Reading a nanobody interface on CutA1

The starting design is a 119-residue nanobody set against CutA1, a divalent ion tolerance protein. Nothing here is measured: every structure and every effect is predicted.

Target sequence: MVLPEFAVVFCTAPAGEAEALARALVDARLAACVNVVDVHSCFRWKGTVENEAERLLVAKTQHRLLEPLIERIRELHSYETPEIIALPIVGGYAPYLDWVREETA

Starting nanobody: EVQLVESGGGLVQPGGSLRLSCAASGFTFSKYHMSWVRQAPGKGLEWVATILAVDNLTDYVDSVKGRFTISRDNAKKSLYLQMNSLRAEDTAVYYCAKLAKSPGDSDYRGQGTLVTVSS

Predicted complex (target, then binder):
């Protein structure tokens, strides 16, 4: 399976740490940009369906950086098992993608 | 048994400063993200600031940025909030909070310390 050069990574976090996490990823050049979006999460936890207000981080980065990005999120994230998933960017506006490459070099 | 004991509150005039302290026990302090939250009279809880366990990264609610500084001392198992340029709207009970490590779990909060900003 061939993976594209770029990826988007989704991560949810508590509101009180989401922006700090986003800044740390950009400062480390592990992501070029991280959007932080208010979300409401619905999930099962210890047998009960829970509803929580959280923040969704949407990080744009290169595929080659996924492992160090995930590891850095794990280090910073308050949760022991945080949601961190990656999707390939199959295309996009070329100057924007060039910028992503430049800011994650 | 987890315990969080806040102190340092009091009466202060607008423009003044206070330093809040929180003594922690009953858990490995250095491994937890910690926060200050506050509750103004007749209002709900408002998140004020968080300091992460890793690299002491911090974040603040917009209304206190540039005026408040959160810090921690892992050797003393203590959390601090330096509050400068205080305003009447900062009047609240301030609580130290130990942040949960799972989304379904609740944070642990101390009993609070009262800060009153008035002329």
């Amino acid at each position: 399976m061939v993976l594209p050069e770029f990826a988007v990574v989704f991560c949810t976090a508590p509101a009180g740490e989401a922006e700090a996490l986003a800044r740390a990823l950009v400062d480390a050049r592990l992501a070029a940009c991280v959007n932080v979006v208010d979300v409401h999460s619905c999930f099962r936890w210890k047998g009960t369906v829970e509803n929580e207000a959280e923040r969704l981080l949407v990080a744009k980065t290169q595929h080659r950086l996924l492992e160090p990005l995930i590891e850095r999120i794990r280090e910073l994230h308050s949760y022991e098992t945080p949601e961190i998933i990656a999707l390939p960017i199959v295309g996009g506006y070329a100057p924007y993608l060039d910028w992503v490459r430049e800011e994650t070099a | 048994e987890v315990q969080l004991v806040e102190s340092g509150g009091g009466l202060v005039q607008p423009g003044g400063s206070l330093r809040l302290s929180c003594a922690a026990s009953g858990f490995t302090f250095s491994k937890y993200h910690m926060s200050w939250v506050r509750q103004a009279p007749g209002k709900g809880l408002e998140w004020v600031a968080t300091i992460l366990a890793v690299d002491n990264l911090t974040d603040y609610v917009d209304s206190v940025k540039g005026r408040f500084t959160i810090s921690r001392d892992n050797a003393k198992k203590s959390l601090y909030l330096q509050m400068n340029s205080l305003r009447a709207e900062d009047t609240a009970v301030y609580y130290c909070a130990k942040l949960a490590k799972s989304p379904g779990d609740s944070d642990y909060r101390g009993q609070g310390t009262l800060v009153t900003v008035s002329s």

Numbering runs sequentially along each chain, not by an antibody scheme, and residues belong to the nanobody unless marked as the target's.

All three binding loops take part. In CDR1, H33 hydrogen-bonds to the backbone of target L76 and S78. In CDR2, L52, V54 and L57 gather around target L76, while D55 and D59 form salt bridges with target R72 and R23, all on the target's helices. T50 and framework W47 meet target G16. In CDR3, K101 bonds backbone to backbone with target E80, P103 rests on target F43 and Y79, and S102 and D105 meet target W45. This design is our first reference, the running best from which each variant is made and against which it is judged.

In which direction does K101G+P103W push binding?

Prediction: Sharply downward. The small proline against target F43 and Y79 becomes a bulky tryptophan, and the lysine side chain beside target E80 disappears. The variant has no reliable modelled placement, and neither swap can be blamed alone.

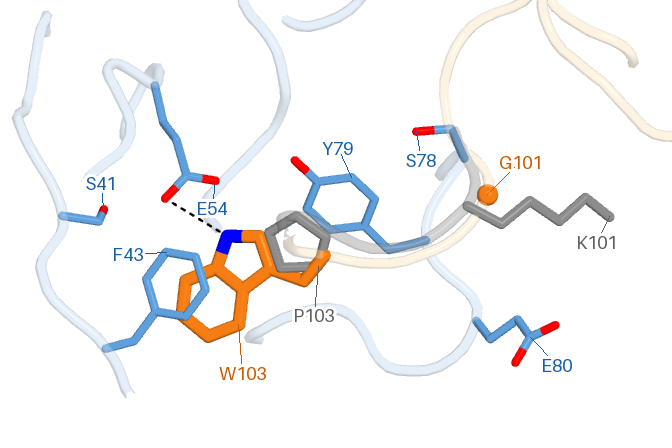
P103W and K101G near target F43, Y79 and E80, with old side chains gray, new ones orange and target residues blue. Only one of the repeated predictions is pictured each time, with dashes for its possible hydrogen bonds; the discussion ignores those that don't recur across predictions.

Does N56S+K101G favour or disfavour binding?

Prediction: It disfavours binding. N56 in CDR2 has no steady target contact, and glycine could in principle keep the backbone bond to target E80. With the variant's placement uncertain, the contacts do not explain the loss.

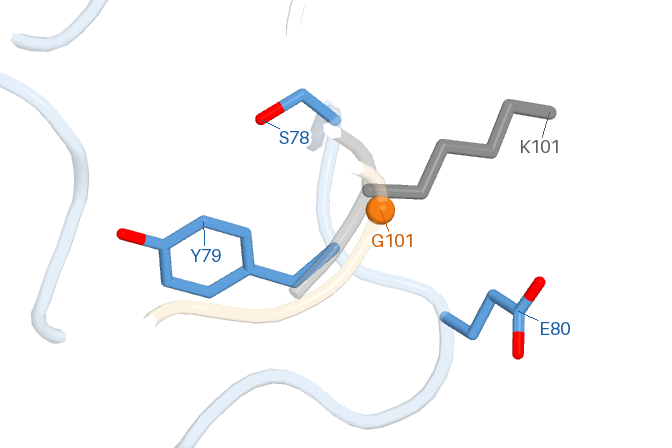
K101G beside target S78, Y79 and E80.

Does L52F improve binding, or is it a liability?

Prediction: It improves binding, and this variant becomes the reference. Leucine reaches only target L76, whereas phenylalanine also lies against target E17 and A20, so the larger ring probably fills this space better. Elsewhere, H33 gains contact with target E17 and D105 settles against target W45, while V54 loses target E75.

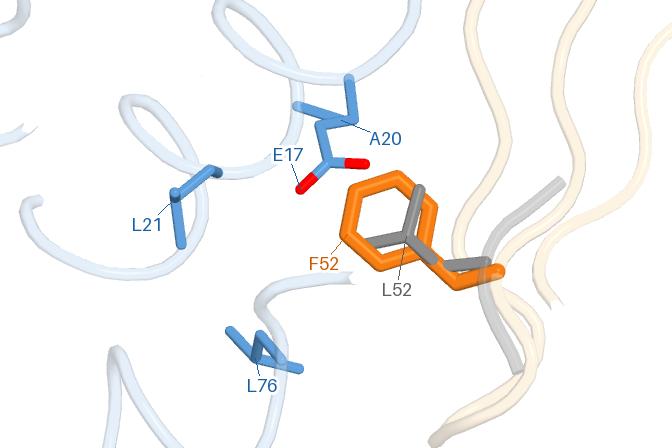
L52F among target E17, A20, L21 and L76.

What does P103Y+D105F do to binding?

Prediction: It impairs binding severely, leaving no dependable bound arrangement. In the reference, D105 hydrogen-bonds to target W45 and pairs with target K46. Phenylalanine can do neither, and tyrosine may fit poorly where proline meets target F43 and Y79.

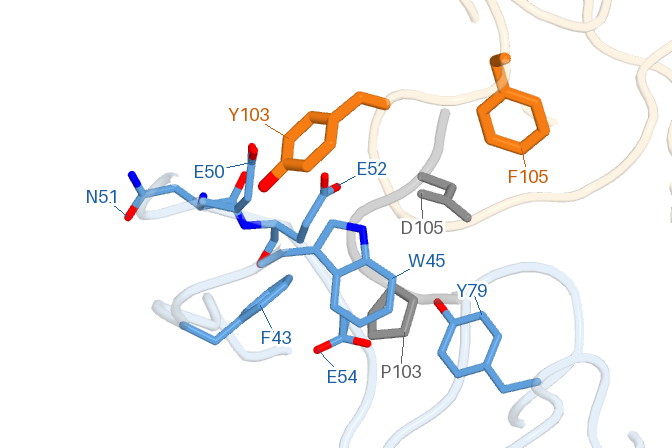
P103Y+D105F laid onto the reference pose near target F43, W45 and Y79.

Which way does D59I+P103I move binding?

Prediction: Far downward. Isoleucine cannot keep the salt bridge from D59 to target R23, and at 103 it replaces a rigid ring beside target F43 and Y79. Either could matter, as the variant finds no clear seat.

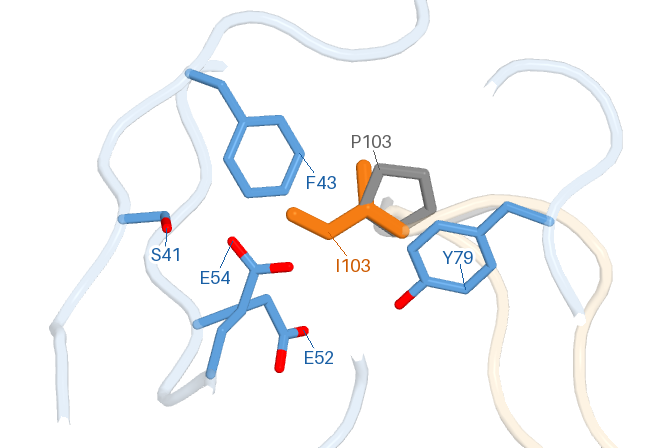
P103I near target F43, E54 and Y79.

Is K101S+P103R favourable or unfavourable for binding?

Prediction: Neither, so the reference stays. Serine keeps the backbone bond to target E80. Arginine still lies against target F43 and Y79, adding a hydrogen bond to target S41 and salt bridges to target E54 and E83. The cost of immobilising a flexible, well-hydrated side chain may offset these additions.

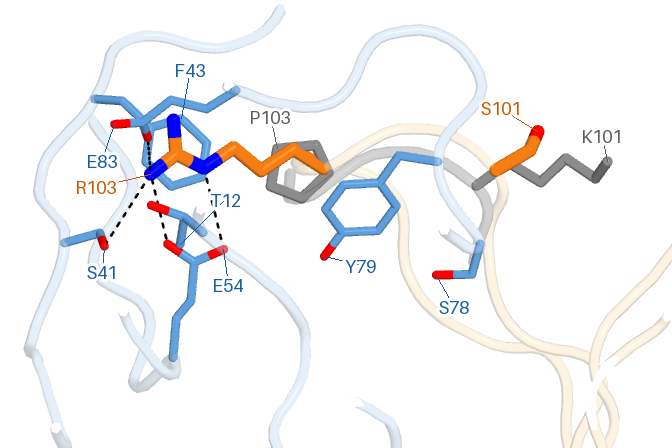
P103R and K101S with target S41, F43, E54, Y79 and E83.

Is F52Y+D55K+D59E an improvement or a liability?

Prediction: A serious liability, with no trustworthy placement. D55K puts a positive charge where aspartate pairs with target R72, a plausible source of repulsion. However, the hydroxyl added at 52 and the longer acid near target R23 could also contribute.

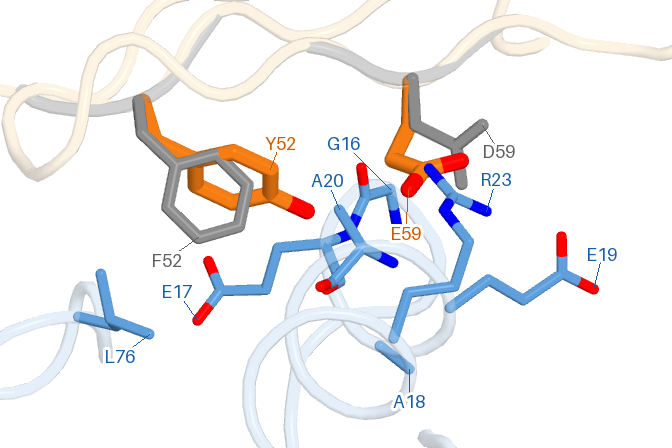
D59E and F52Y laid onto the reference pose near target E17, A20, R23 and L76.

How does K101T+P103W+G104I affect binding?

Prediction: It greatly impairs binding. Two branched residues and a large ring enter the CDR3 stretch facing target E80, Y79, F43 and W45. Losing both proline and glycine may distort the loop, though the modelled complex is too uncertain to show it.

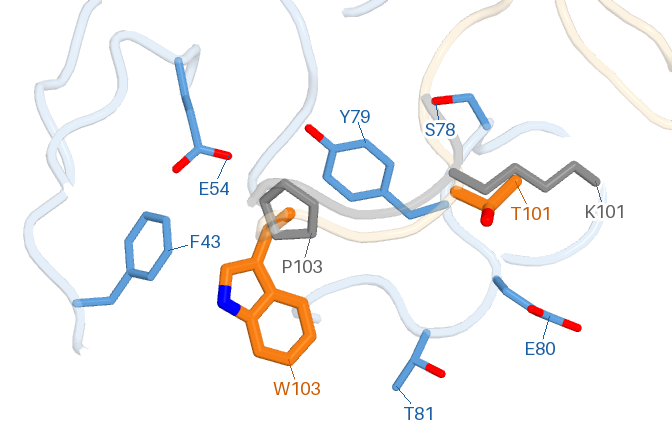
P103W and K101T near target F43, Y79 and E80.

In which direction does L57W+A100N push binding?

Prediction: Steeply downward. L57 lies against target L76, and A100 only grazes target S78 and Y79. Both replacements are larger, so crowding is possible, but no settled placement emerges to confirm it.

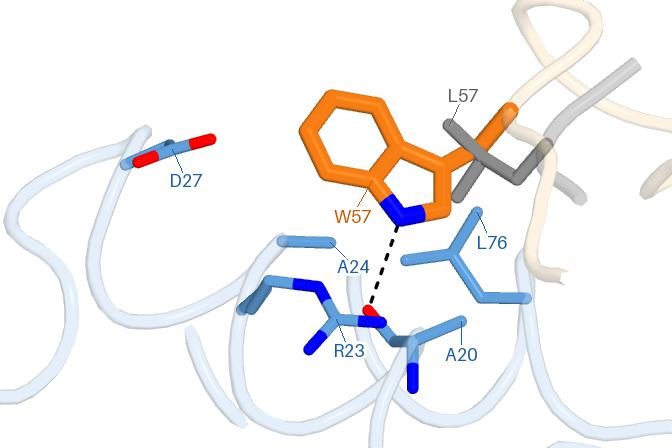
L57W near target A20, R23, A24 and L76.

Does F52Y+K101P favour or disfavour binding?

Prediction: It strongly disfavours binding, and the docking becomes uncertain. Proline lacks an amide hydrogen and restricts the backbone, which could disrupt the bond to target E80. Tyrosine brings a hydroxyl that may be hard to accommodate near target A20 and L76.

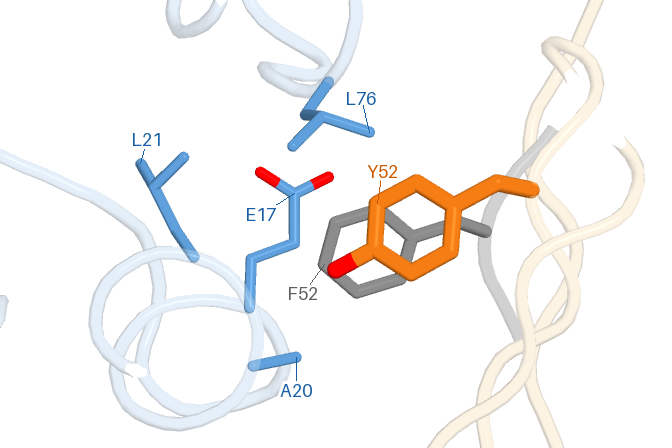
F52Y among target E17, A20, L21 and L76.

Does F52L+D55Y+D105Y help binding, or is it a liability?

Prediction: It's a major liability. The variant gives up the ring at 52 along with the acids that pair with target R72 and K46. It has no convincing bound position, and the three effects cannot be separated.

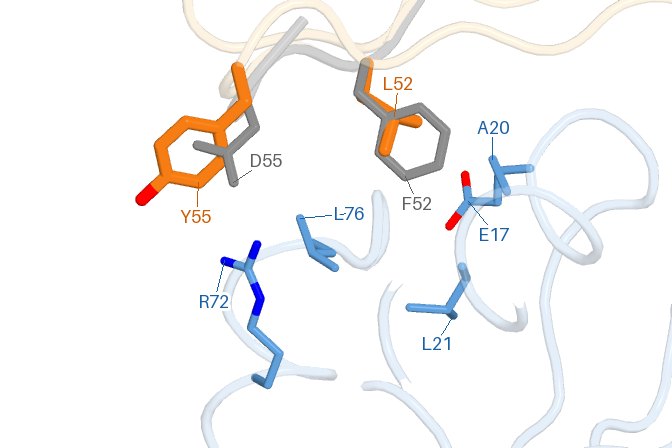
F52L and D55Y laid onto the reference pose near target A20, R72 and L76.

What does T58I+K101H do to binding?

Prediction: It impairs binding. Histidine keeps the contacts with target E80, and I58 makes a backbone hydrogen bond to target R23, which T58 only brushes in the reference. These contacts do not account for the decline.

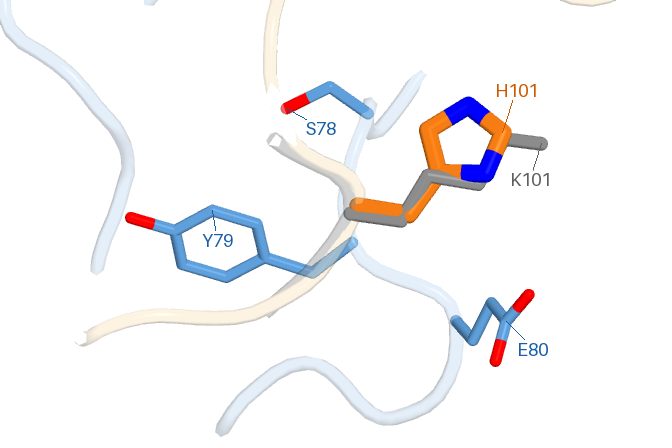
K101H beside target S78, Y79 and E80.

Which way does H33N+K101G move binding?

Prediction: Upward, and both swaps enter the reference. Where histidine leans on target E17 and S78, asparagine hydrogen-bonds to both and keeps the bond to the backbone of target L76. Glycine retains the backbone bond to target E80, and L99 gains contact with target E17. The new polar bonds are a plausible cause, although H33N is not tested alone.

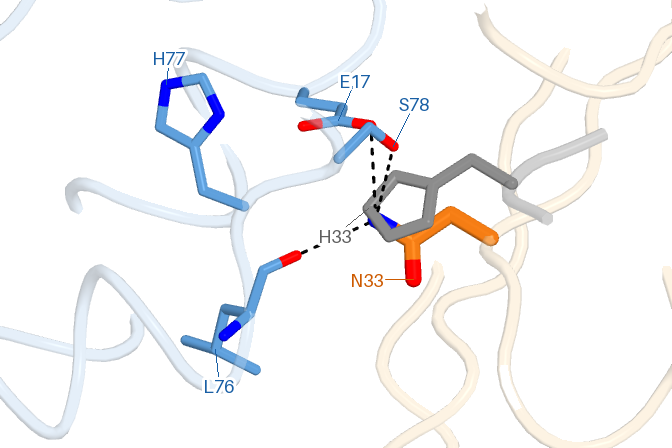
H33N with target E17, L76, H77 and S78.

Does L99R+A100S+G101K work for or against binding?

Prediction: It favours binding, and the reference takes all three swaps. Leucine at 99 merely touches target E17, while arginine adds a salt bridge to it and a hydrogen bond to the backbone of target A15. S100 stays marginal to the interface, and the restored K101 keeps the backbone bond to target E80. The contacts suggest charge pairing helps, without isolating it.

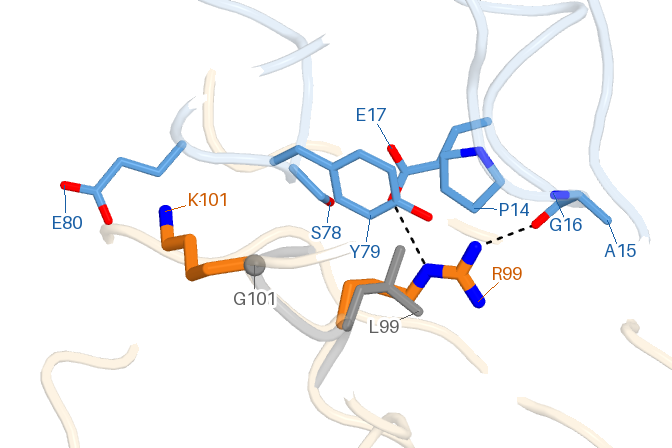
L99R and G101K near target A15, E17 and E80.

Does G104L improve binding, or is it a liability?

Prediction: It's a liability. Glycine only skims target F43 and W45, whereas leucine presses against both and reaches target E50 and E52. Meanwhile, D105 loses its hydrogen bond and packing with target W45. The added bulk seems to cost a neighbour more than it contributes.

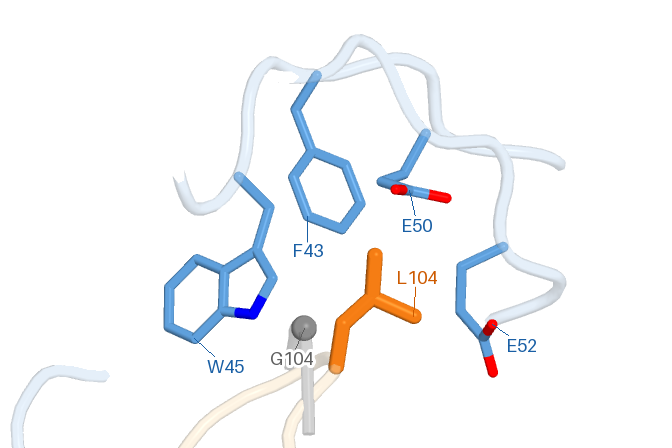
G104L with target F43, W45, E50 and E52.

How does F52L alone affect binding?

Prediction: It leaves binding about unchanged, and the reference keeps F52. Leucine again touches only target L76, giving up target E17 and A20. Perhaps the ring matters less now that N33 and R99 engage target E17, since a swap's value can depend on its surroundings.

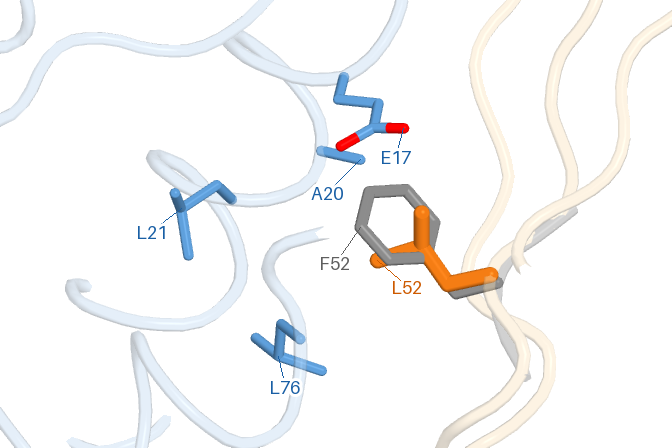
F52L among target E17, A20, L21 and L76.

In which direction does T58P+D59G push binding?

Prediction: Downward. Target R23 loses both its bond to the backbone at 58 and its salt bridge with D59. The like-charge pairing of D59 with target E19 goes, but D62 now approaches that acid and K65 nears target R23. A new bond from W47 to the backbone of target G16 apparently cannot compensate.

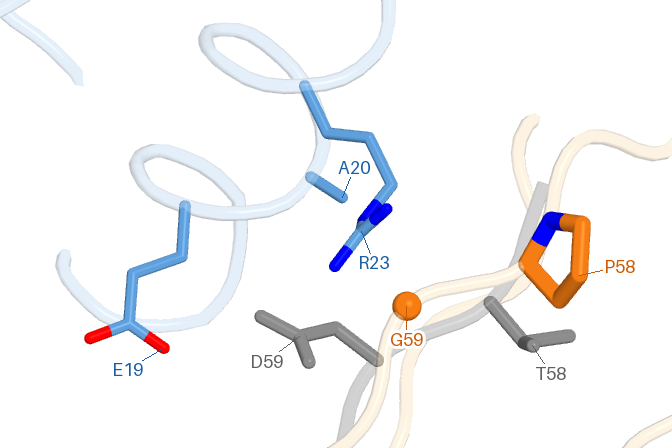
T58P+D59G beside target E19, A20 and R23.

Does R99E favour or disfavour binding?

Prediction: It strongly disfavours binding. The salt bridge to target E17 becomes an encounter between two acids, the bond to target A15 is lost, and K65 nears the like-charged target R23. This single swap supports the idea that charge matters at 99.

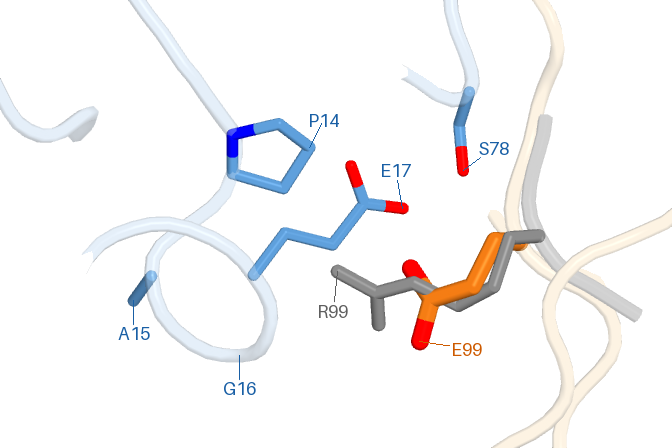
R99E near target A15, G16 and E17.

Is F52K an improvement or a liability?

Prediction: A severe liability, with no reliable placement. Although target E17 is nearby, lysine probably has to bury its charge against target A20 and L76, a nonpolar patch that accepts phenylalanine or leucine.

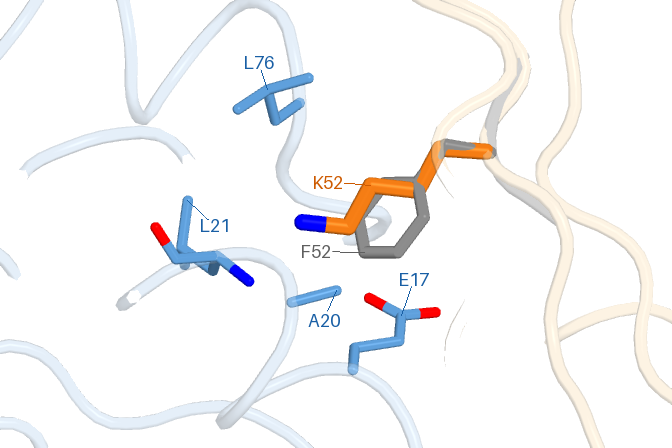
F52K laid onto the reference pose among target E17, A20, L21 and L76.

The best design overall is the last reference, which carries H33N+L52F+L99R+A100S, with lysine back at 101. It is predicted to bind far better than the start, and its interface is modelled with confidence.

Final nanobody: EVQLVESGGGLVQPGGSLRLSCAASGFTFSKYNMSWVRQAPGKGLEWVATIFAVDNLTDYVDSVKGRFTISRDNAKKSLYLQMNSLRAEDTAVYYCAKRSKSPGDSDYRGQGTLVTVSS

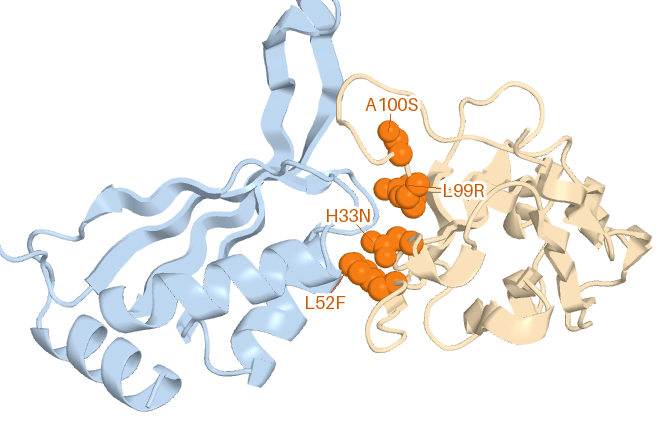
The final complex, with the target pale blue, the nanobody pale orange and side chains that differ from the start as orange spheres.

What does CutA1 want from a binder? The predictions favour polar partners around target E17: a hydrogen-bonding asparagine at 33 and a positive arginine at 99. Around target L76 they favour nonpolar side chains, with phenylalanine or, in the final setting, leucine at 52 alongside V54 and L57. The best design also keeps acids at 55, 59 and 105, facing target R72, R23 and K46. Every variant that replaces one fares worse, though always in company with other swaps.

In CDR3, position 101 bonds to target E80 through its backbone, and lysine, glycine and serine each appear in variants that hold their ground. Proline at 103 suits target F43 and Y79, with arginine tolerated alongside K101S, and glycine at 104 appears to leave D105 room to reach target W45.

The predictions argue most directly against an acid at 99, lysine at 52 and leucine at 104. Combined swaps also cast doubt on aromatic residues or isoleucine at 103, tyrosine at 52, and giving up the bonds to target R23. Extra contacts alone are no guarantee of better predicted binding, so check what each swap costs its neighbours.